Scientist: The target is a DUF2171 domain-containing protein from Deinococcus: MTSPNTPNAGDPVPTDPRIQPGMAIICSDGTVYGLADGTEREYLRTAPTVDNRRHFIPLSEVARVEDAVYLRLDHRQLLEIL

The starting binder is an antibody Fv: VH: QVQLTESGPGLVAPSQSLSITCTVSGFSLNTPMIHWVRQPPGKGLEWLVVIEGDDRKWYNSALKSRLSISKDNSKSQVFLKMNSLQTDDTAMYYCARLLSYFYWGQGTTLTVSS VL: DIELTQSPATLSVTPGDSVSLSCRASQSISSLLHWYQQKSHESPRLLIKYASTLESGIPSRFSGSGSGTDFTLSINSVETEDFGMYFCQQVVKLRLTFGGGTKLEIK

Where does it sit?

Colleague: Mainly over two target loops, Cys27 to Val32 and Glu66 to Ala68, and strand residues including Ala24, Ile26, Leu35, Arg64 and Tyr70. Antibody residues carry H: for the heavy chain or L: for the light, numbered sequentially along each, and unprefixed residues are the target's. All structures and binding effects here are computational predictions, still unconfirmed by experiment.

Scientist: In CDR-H3, H:Ser100 hydrogen-bonds to the backbone of Ala24 and Asp67. What does H:Ser100Glu do?

Colleague: The modelled interface deteriorates sharply, and no reliable binding arrangement emerges. Glutamate is probably too long for a spot so near the target backbone, and it would bring negative charge toward Asp67.

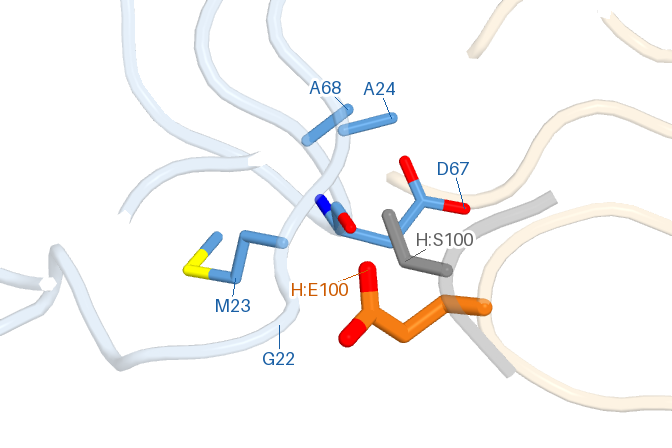
H:Ser100Glu near Ala24 and Asp67, with the old side chain gray, the new one orange and target residues blue. Here and below, any dashes link polar atoms that lie close in one sampled model; a bond that most other predictions lack is treated as absent in the text.

Scientist: H:Met33, in CDR-H1, makes a backbone hydrogen bond to Asp67. How about H:Met33Leu?

Colleague: It is predicted to be neutral, so we keep the starting design as our template. Leucine only grazes Ile26, Asp67 and Tyr70, and H:Glu52 loses its contacts with Tyr70. One hydrophobic side chain seems able to replace another here.

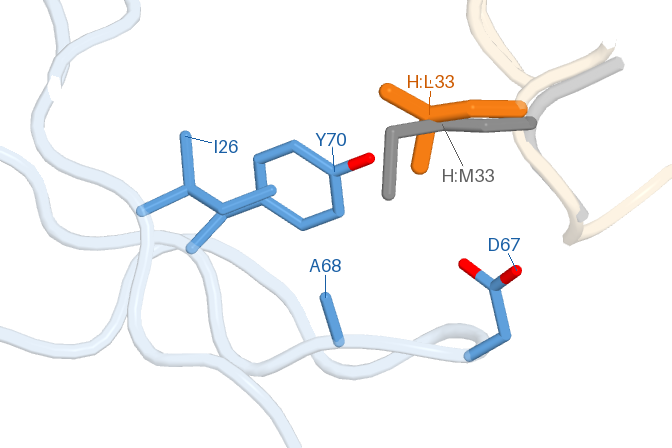
H:Met33Leu with Ile26, Asp67 and Tyr70.

Scientist: Next door, H:Pro32 rests against Asp67. What happens with H:Pro32Ala?

Colleague: The predicted effect is strongly positive, and this candidate becomes the template. Alanine hardly reaches Asp67, and H:Leu99 loses its packing against Ala24 and Ile26, so these contacts don't explain the gain. Perhaps removing proline's rigid ring lets the loop settle better.

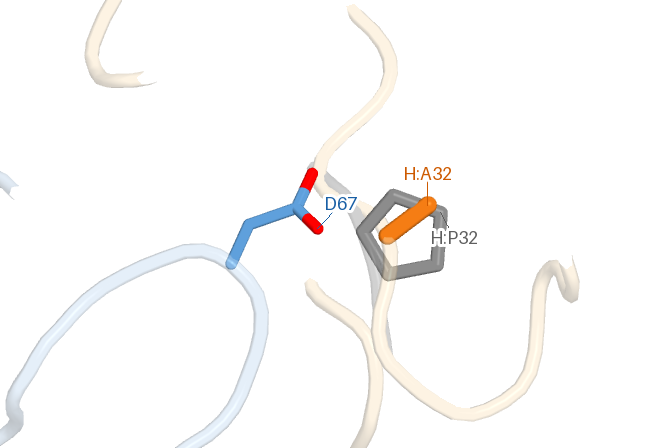
H:Pro32Ala beside Asp67.

Scientist: From that alanine, with its faint contact to Asp67, what about H:Ala32Arg?

Colleague: That is computed to be highly unfavorable, and alanine stays. Arginine lies against Asp67 without forming a salt bridge. H:Leu99 regains its packing, but H:Gly53 loses a backbone hydrogen bond to Glu66, and CDR-L3 loses packing against Gly30 and Thr31. Together with the proline result, this suggests a position suited to a small, unconstrained residue.

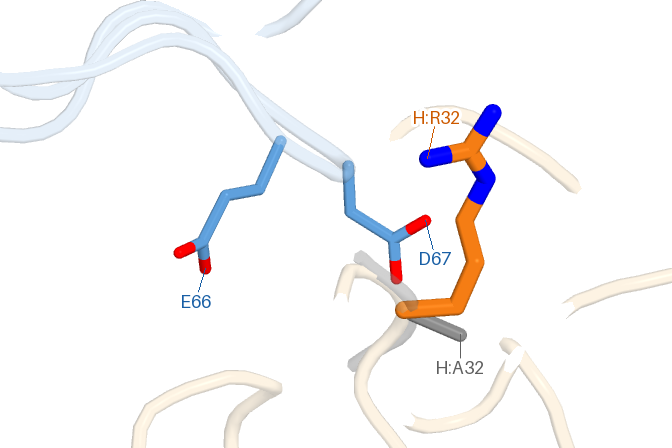
H:Ala32Arg with Glu66 and Asp67.

Scientist: In CDR-H2, H:Arg56 hydrogen-bonds to the Ser28 backbone and sits near the like-charged Arg64. And H:Arg56Lys?

Colleague: The prediction hardly moves, so the template stands. Lysine merely brushes Ser28, and L:Lys93 stops packing against Thr31. Losing the hydrogen bond may be offset by less repulsion from Arg64.

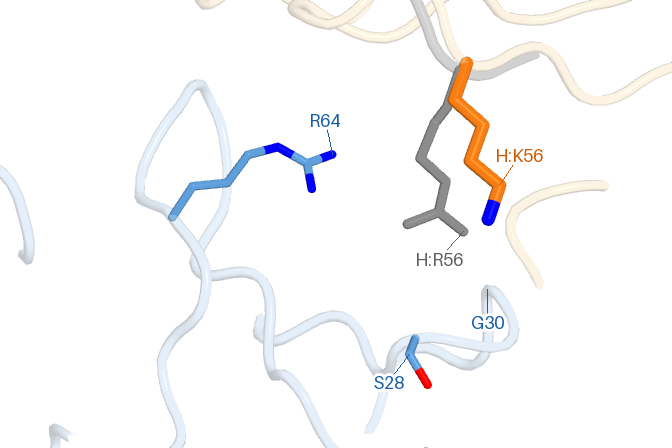
H:Arg56Lys with Ser28, Gly30 and Arg64.

Scientist: L:Leu32, in CDR-L1, lightly touches Val32, Tyr33, Gly34 and Val50. How does L:Leu32Val fare?

Colleague: It is predicted to impair binding and is dropped. The new valine and L:Val91 both pack against the target's Val32, and H:Leu99 recovers its packing. However, H:Trp58 comes away from Asp29 and Gly30, and H:Asp54 no longer packs against Arg64. The shorter side chain may tilt the antibody at the expense of CDR-H2.

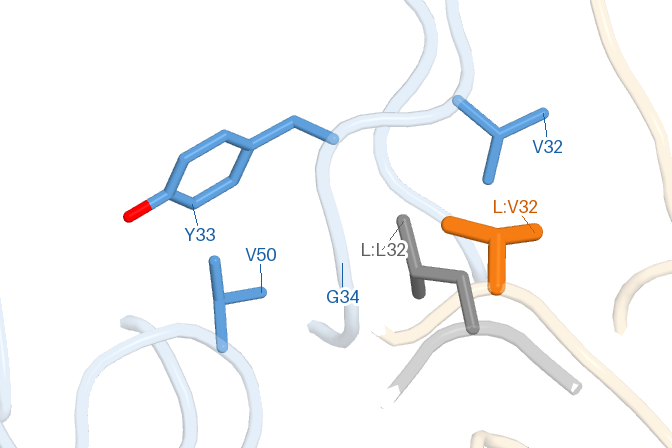
L:Leu32Val with Val32, Tyr33, Gly34 and Val50.

Scientist: In the same loop, L:Ser30 just reaches Val50. What does L:Ser30Asn change?

Colleague: Its predicted effect is negligible, and we keep serine. Asparagine makes fuller contact with Val50, but a polar amide presumably gains little from a hydrophobic neighbor.

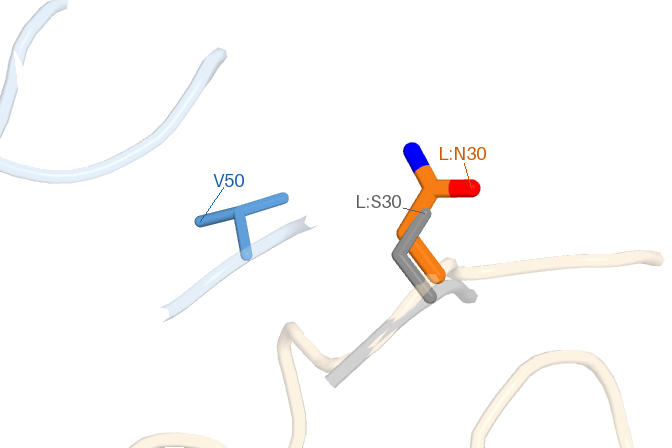
L:Ser30Asn beside Val50.

Scientist: L:Ser31 has a glancing contact with Thr49. What about L:Ser31Thr?

Colleague: The modelled interface is about as good as before, leaving the template unchanged. Threonine skims Val50 instead, and the position is probably too peripheral for an extra methyl group to matter.

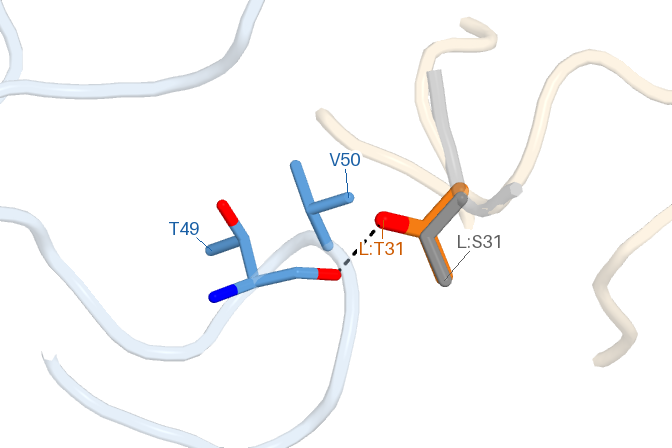
L:Ser31Thr with Thr49 and Val50.

Scientist: Back in CDR-H3, H:Arg97 forms a salt bridge with Asp67. What is the prediction for H:Arg97His?

Colleague: The mutation is predicted to be deleterious, so arginine remains. Histidine still contacts Asp67, but the salt bridge disappears, as does the hydrogen bond from H:Glu52 to Tyr70. Being shorter and mostly uncharged, histidine is likely a poor partner for the carboxylate.

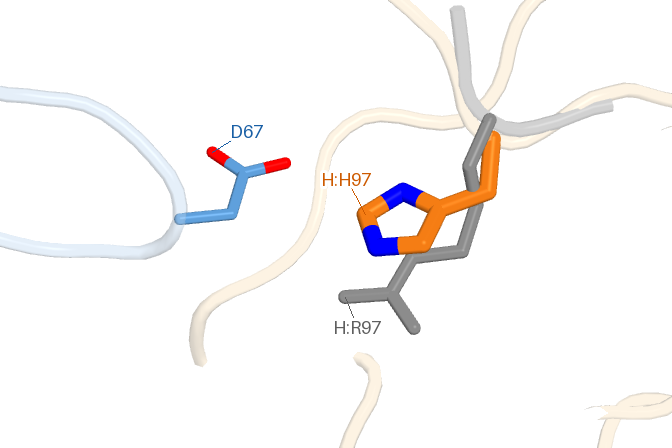
H:Arg97His beside Asp67.

Scientist: Return to H:Met33 and its backbone hydrogen bond with Asp67. What does H:Met33Arg do?

Colleague: The predicted effect is strongly negative, with no dependable placement on the target, and methionine stays. Since leucine is tolerated, the likely trouble is fitting a long, charged side chain near Ile26 and Tyr70, even with an acidic residue close by.

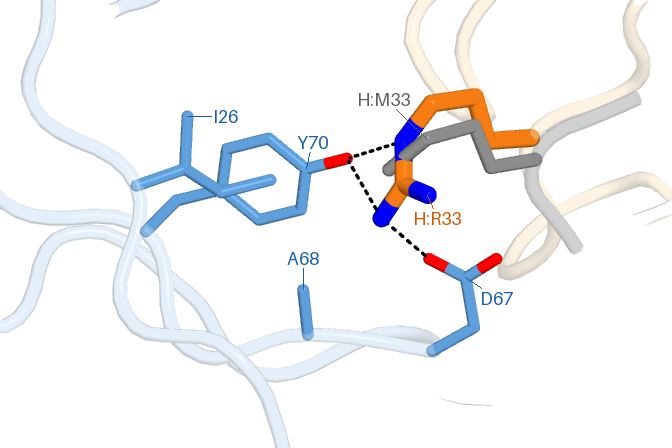
H:Met33Arg with Ile26, Asp67 and Tyr70.

Scientist: H:Tyr101, in CDR-H3, lies against Asp67. And H:Tyr101Ala?

Colleague: The modelled interface deteriorates, and we retain tyrosine. Alanine makes no lasting contact with the target, and the H:Glu52 hydrogen bond to Tyr70 is lost. The aromatic ring probably helps enclose Asp67, which a methyl group cannot do.

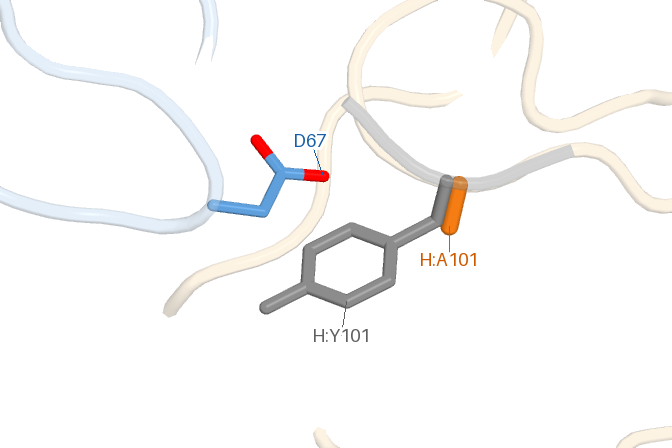
H:Tyr101Ala with Asp67.

Scientist: In CDR-L3, L:Val92 shares a backbone-to-backbone hydrogen bond with the target's Val32. How about L:Val92Tyr?

Colleague: It is predicted to improve binding, making this candidate the template. Tyrosine preserves the backbone bond and adds packing against Thr31. That added surface plausibly accounts for the gain, which comes even though H:Glu52 loses its hydrogen bond to Tyr70.

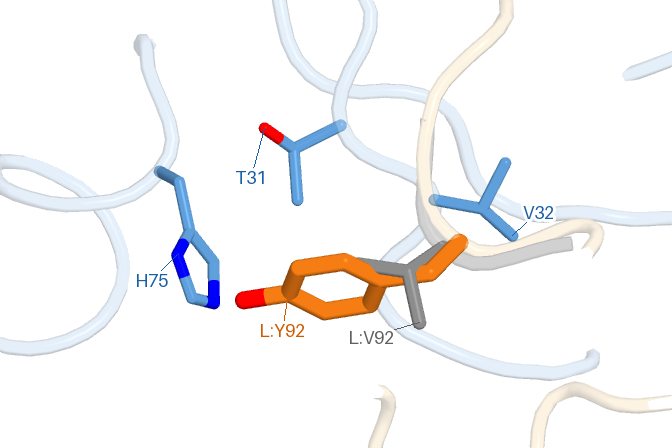
L:Val92Tyr with Thr31, Val32 and His75.

Scientist: H:Asn30, in CDR-H1, makes only marginal contact with Glu66. What follows from H:Asn30Ser?

Colleague: It is computed to be neutral and isn't carried forward. Serine has the same marginal contact, so either small polar residue seems acceptable at this edge.

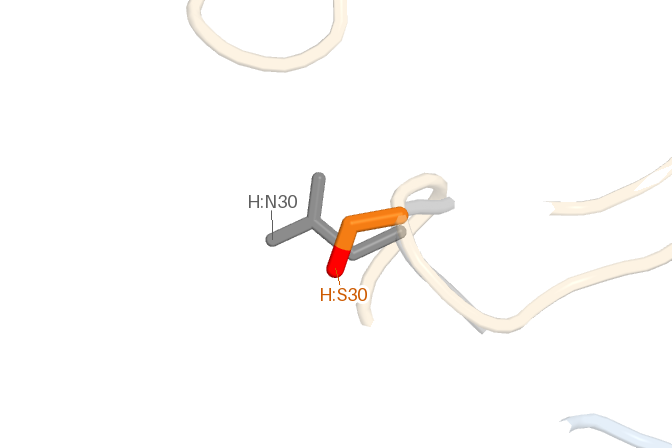
H:Asn30Ser, with no target residue close enough to be drawn.

Scientist: L:Leu96, in CDR-L3, has no consistent contact with the target. What about L:Leu96Met?

Colleague: That one is computed to be favorable, and it joins the template. Methionine doesn't engage the target either, so contacts offer no explanation. This part of CDR-L3 usually faces the heavy chain, and a more flexible side chain might help the loops fit together, but that is conjecture.

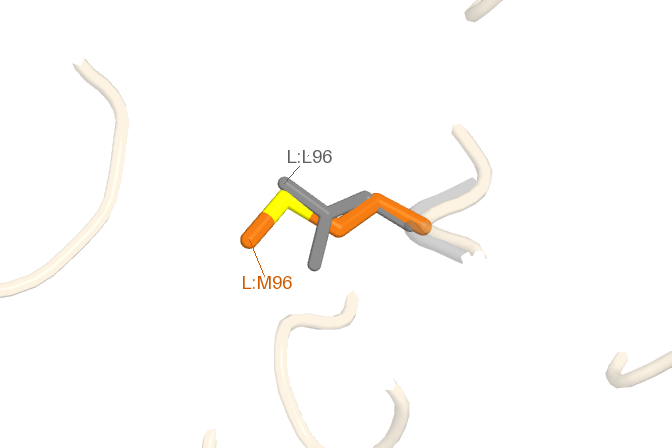
L:Leu96Met, with no target residue close enough to be drawn.

Scientist: H:Glu52, in CDR-H2, forms a salt bridge with Arg64 and leans on Tyr70. What does H:Glu52Val do?

Colleague: Predicted binding is essentially unchanged, and we keep glutamate. Valine retains the Tyr70 packing but gives up the salt bridge, while H:Trp58 loses contact with Asp29. H:Asp54 still pairs with Arg64, which may make the glutamate's charge dispensable.

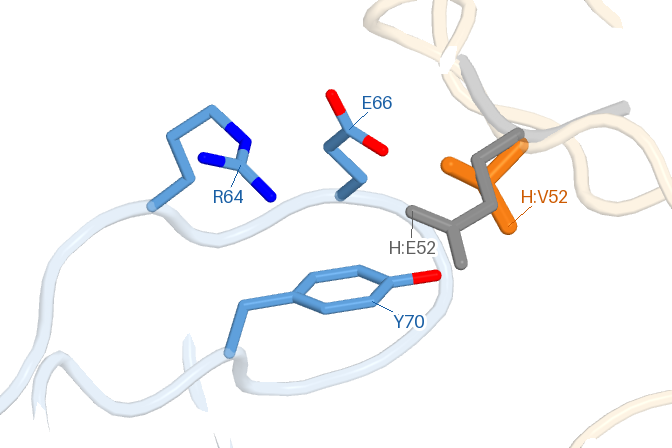
H:Glu52Val with Arg64, Glu66 and Tyr70.

Scientist: Further along, H:Trp58 covers Asp29 and Gly30. How does H:Trp58Lys turn out?

Colleague: It is predicted to be neutral, so the template holds. Lysine finds no stable partner on the target, and H:Arg56 loses its hydrogen bond to Ser28. Meanwhile, H:Met33 packs against Asp67, H:Asp54 packs against Glu66, and H:Glu52 hydrogen-bonds to Tyr70 again. Those gains may balance the losses.

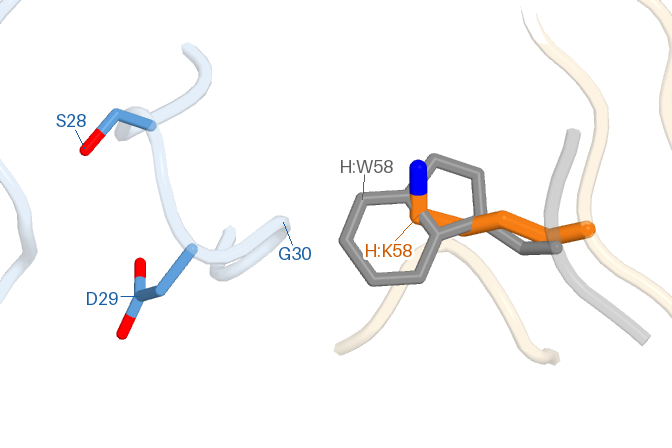
H:Trp58Lys with Ser28, Asp29 and Gly30.

Scientist: Which design comes out best overall?

Colleague: The one carrying H:Pro32Ala + L:Val92Tyr + L:Leu96Met. It is predicted to bind far better than the start, and its interface is modelled with confidence. Its sequence is: VH: QVQLTESGPGLVAPSQSLSITCTVSGFSLNTAMIHWVRQPPGKGLEWLVVIEGDDRKWYNSALKSRLSISKDNSKSQVFLKMNSLQTDDTAMYYCARLLSYFYWGQGTTLTVSS VL: DIELTQSPATLSVTPGDSVSLSCRASQSISSLLHWYQQKSHESPRLLIKYASTLESGIPSRFSGSGSGTDFTLSINSVETEDFGMYFCQQVYKLRMTFGGGTKLEIK

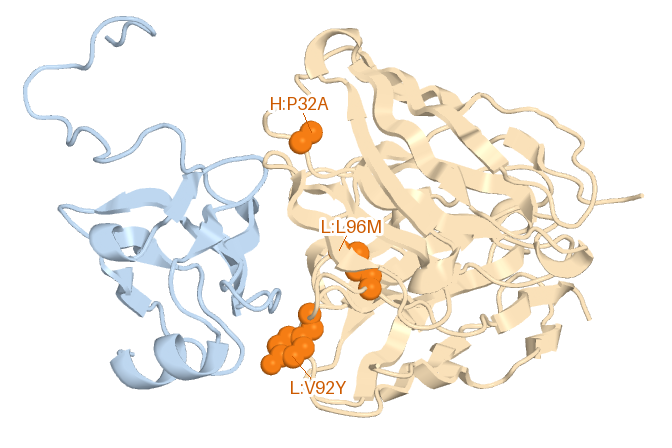
The whole final complex, with the target pale blue, the binder pale orange and the side chains that differ from the start as orange spheres.

Scientist: So what does this target want from a binder?

Colleague: The predictions favor a close fit around Asp67: a positive charge from H:Arg97, a small hydrogen-bonding side chain at H:Ser100 and an aromatic ring at H:Tyr101. Alongside, H:Thr31 and H:Met33 supply backbone hydrogen bonds, with a small residue preferred at H:Ala32 and a hydrophobic one at H:Met33.

At the other loop, they favor CDR-L3 backbone bonds to Gly30 and Val32, with the ring of L:Tyr92 against Thr31. Leucine is preferred over valine at L:Leu32, and methionine over leucine at L:Met96. H:Leu99, L:Leu94 and L:Tyr50 cover the hydrophobic Ala24, Ile26 and Leu35, though no candidate varies them. H:Glu52, H:Arg56, H:Trp58 and the peripheral small polar residues each tolerate the substitution tried.

Above all, the predictions argue against long, charged side chains at H:Ala32, H:Met33 and H:Ser100. Near Asp67, even an opposite charge seems to help only where it fits.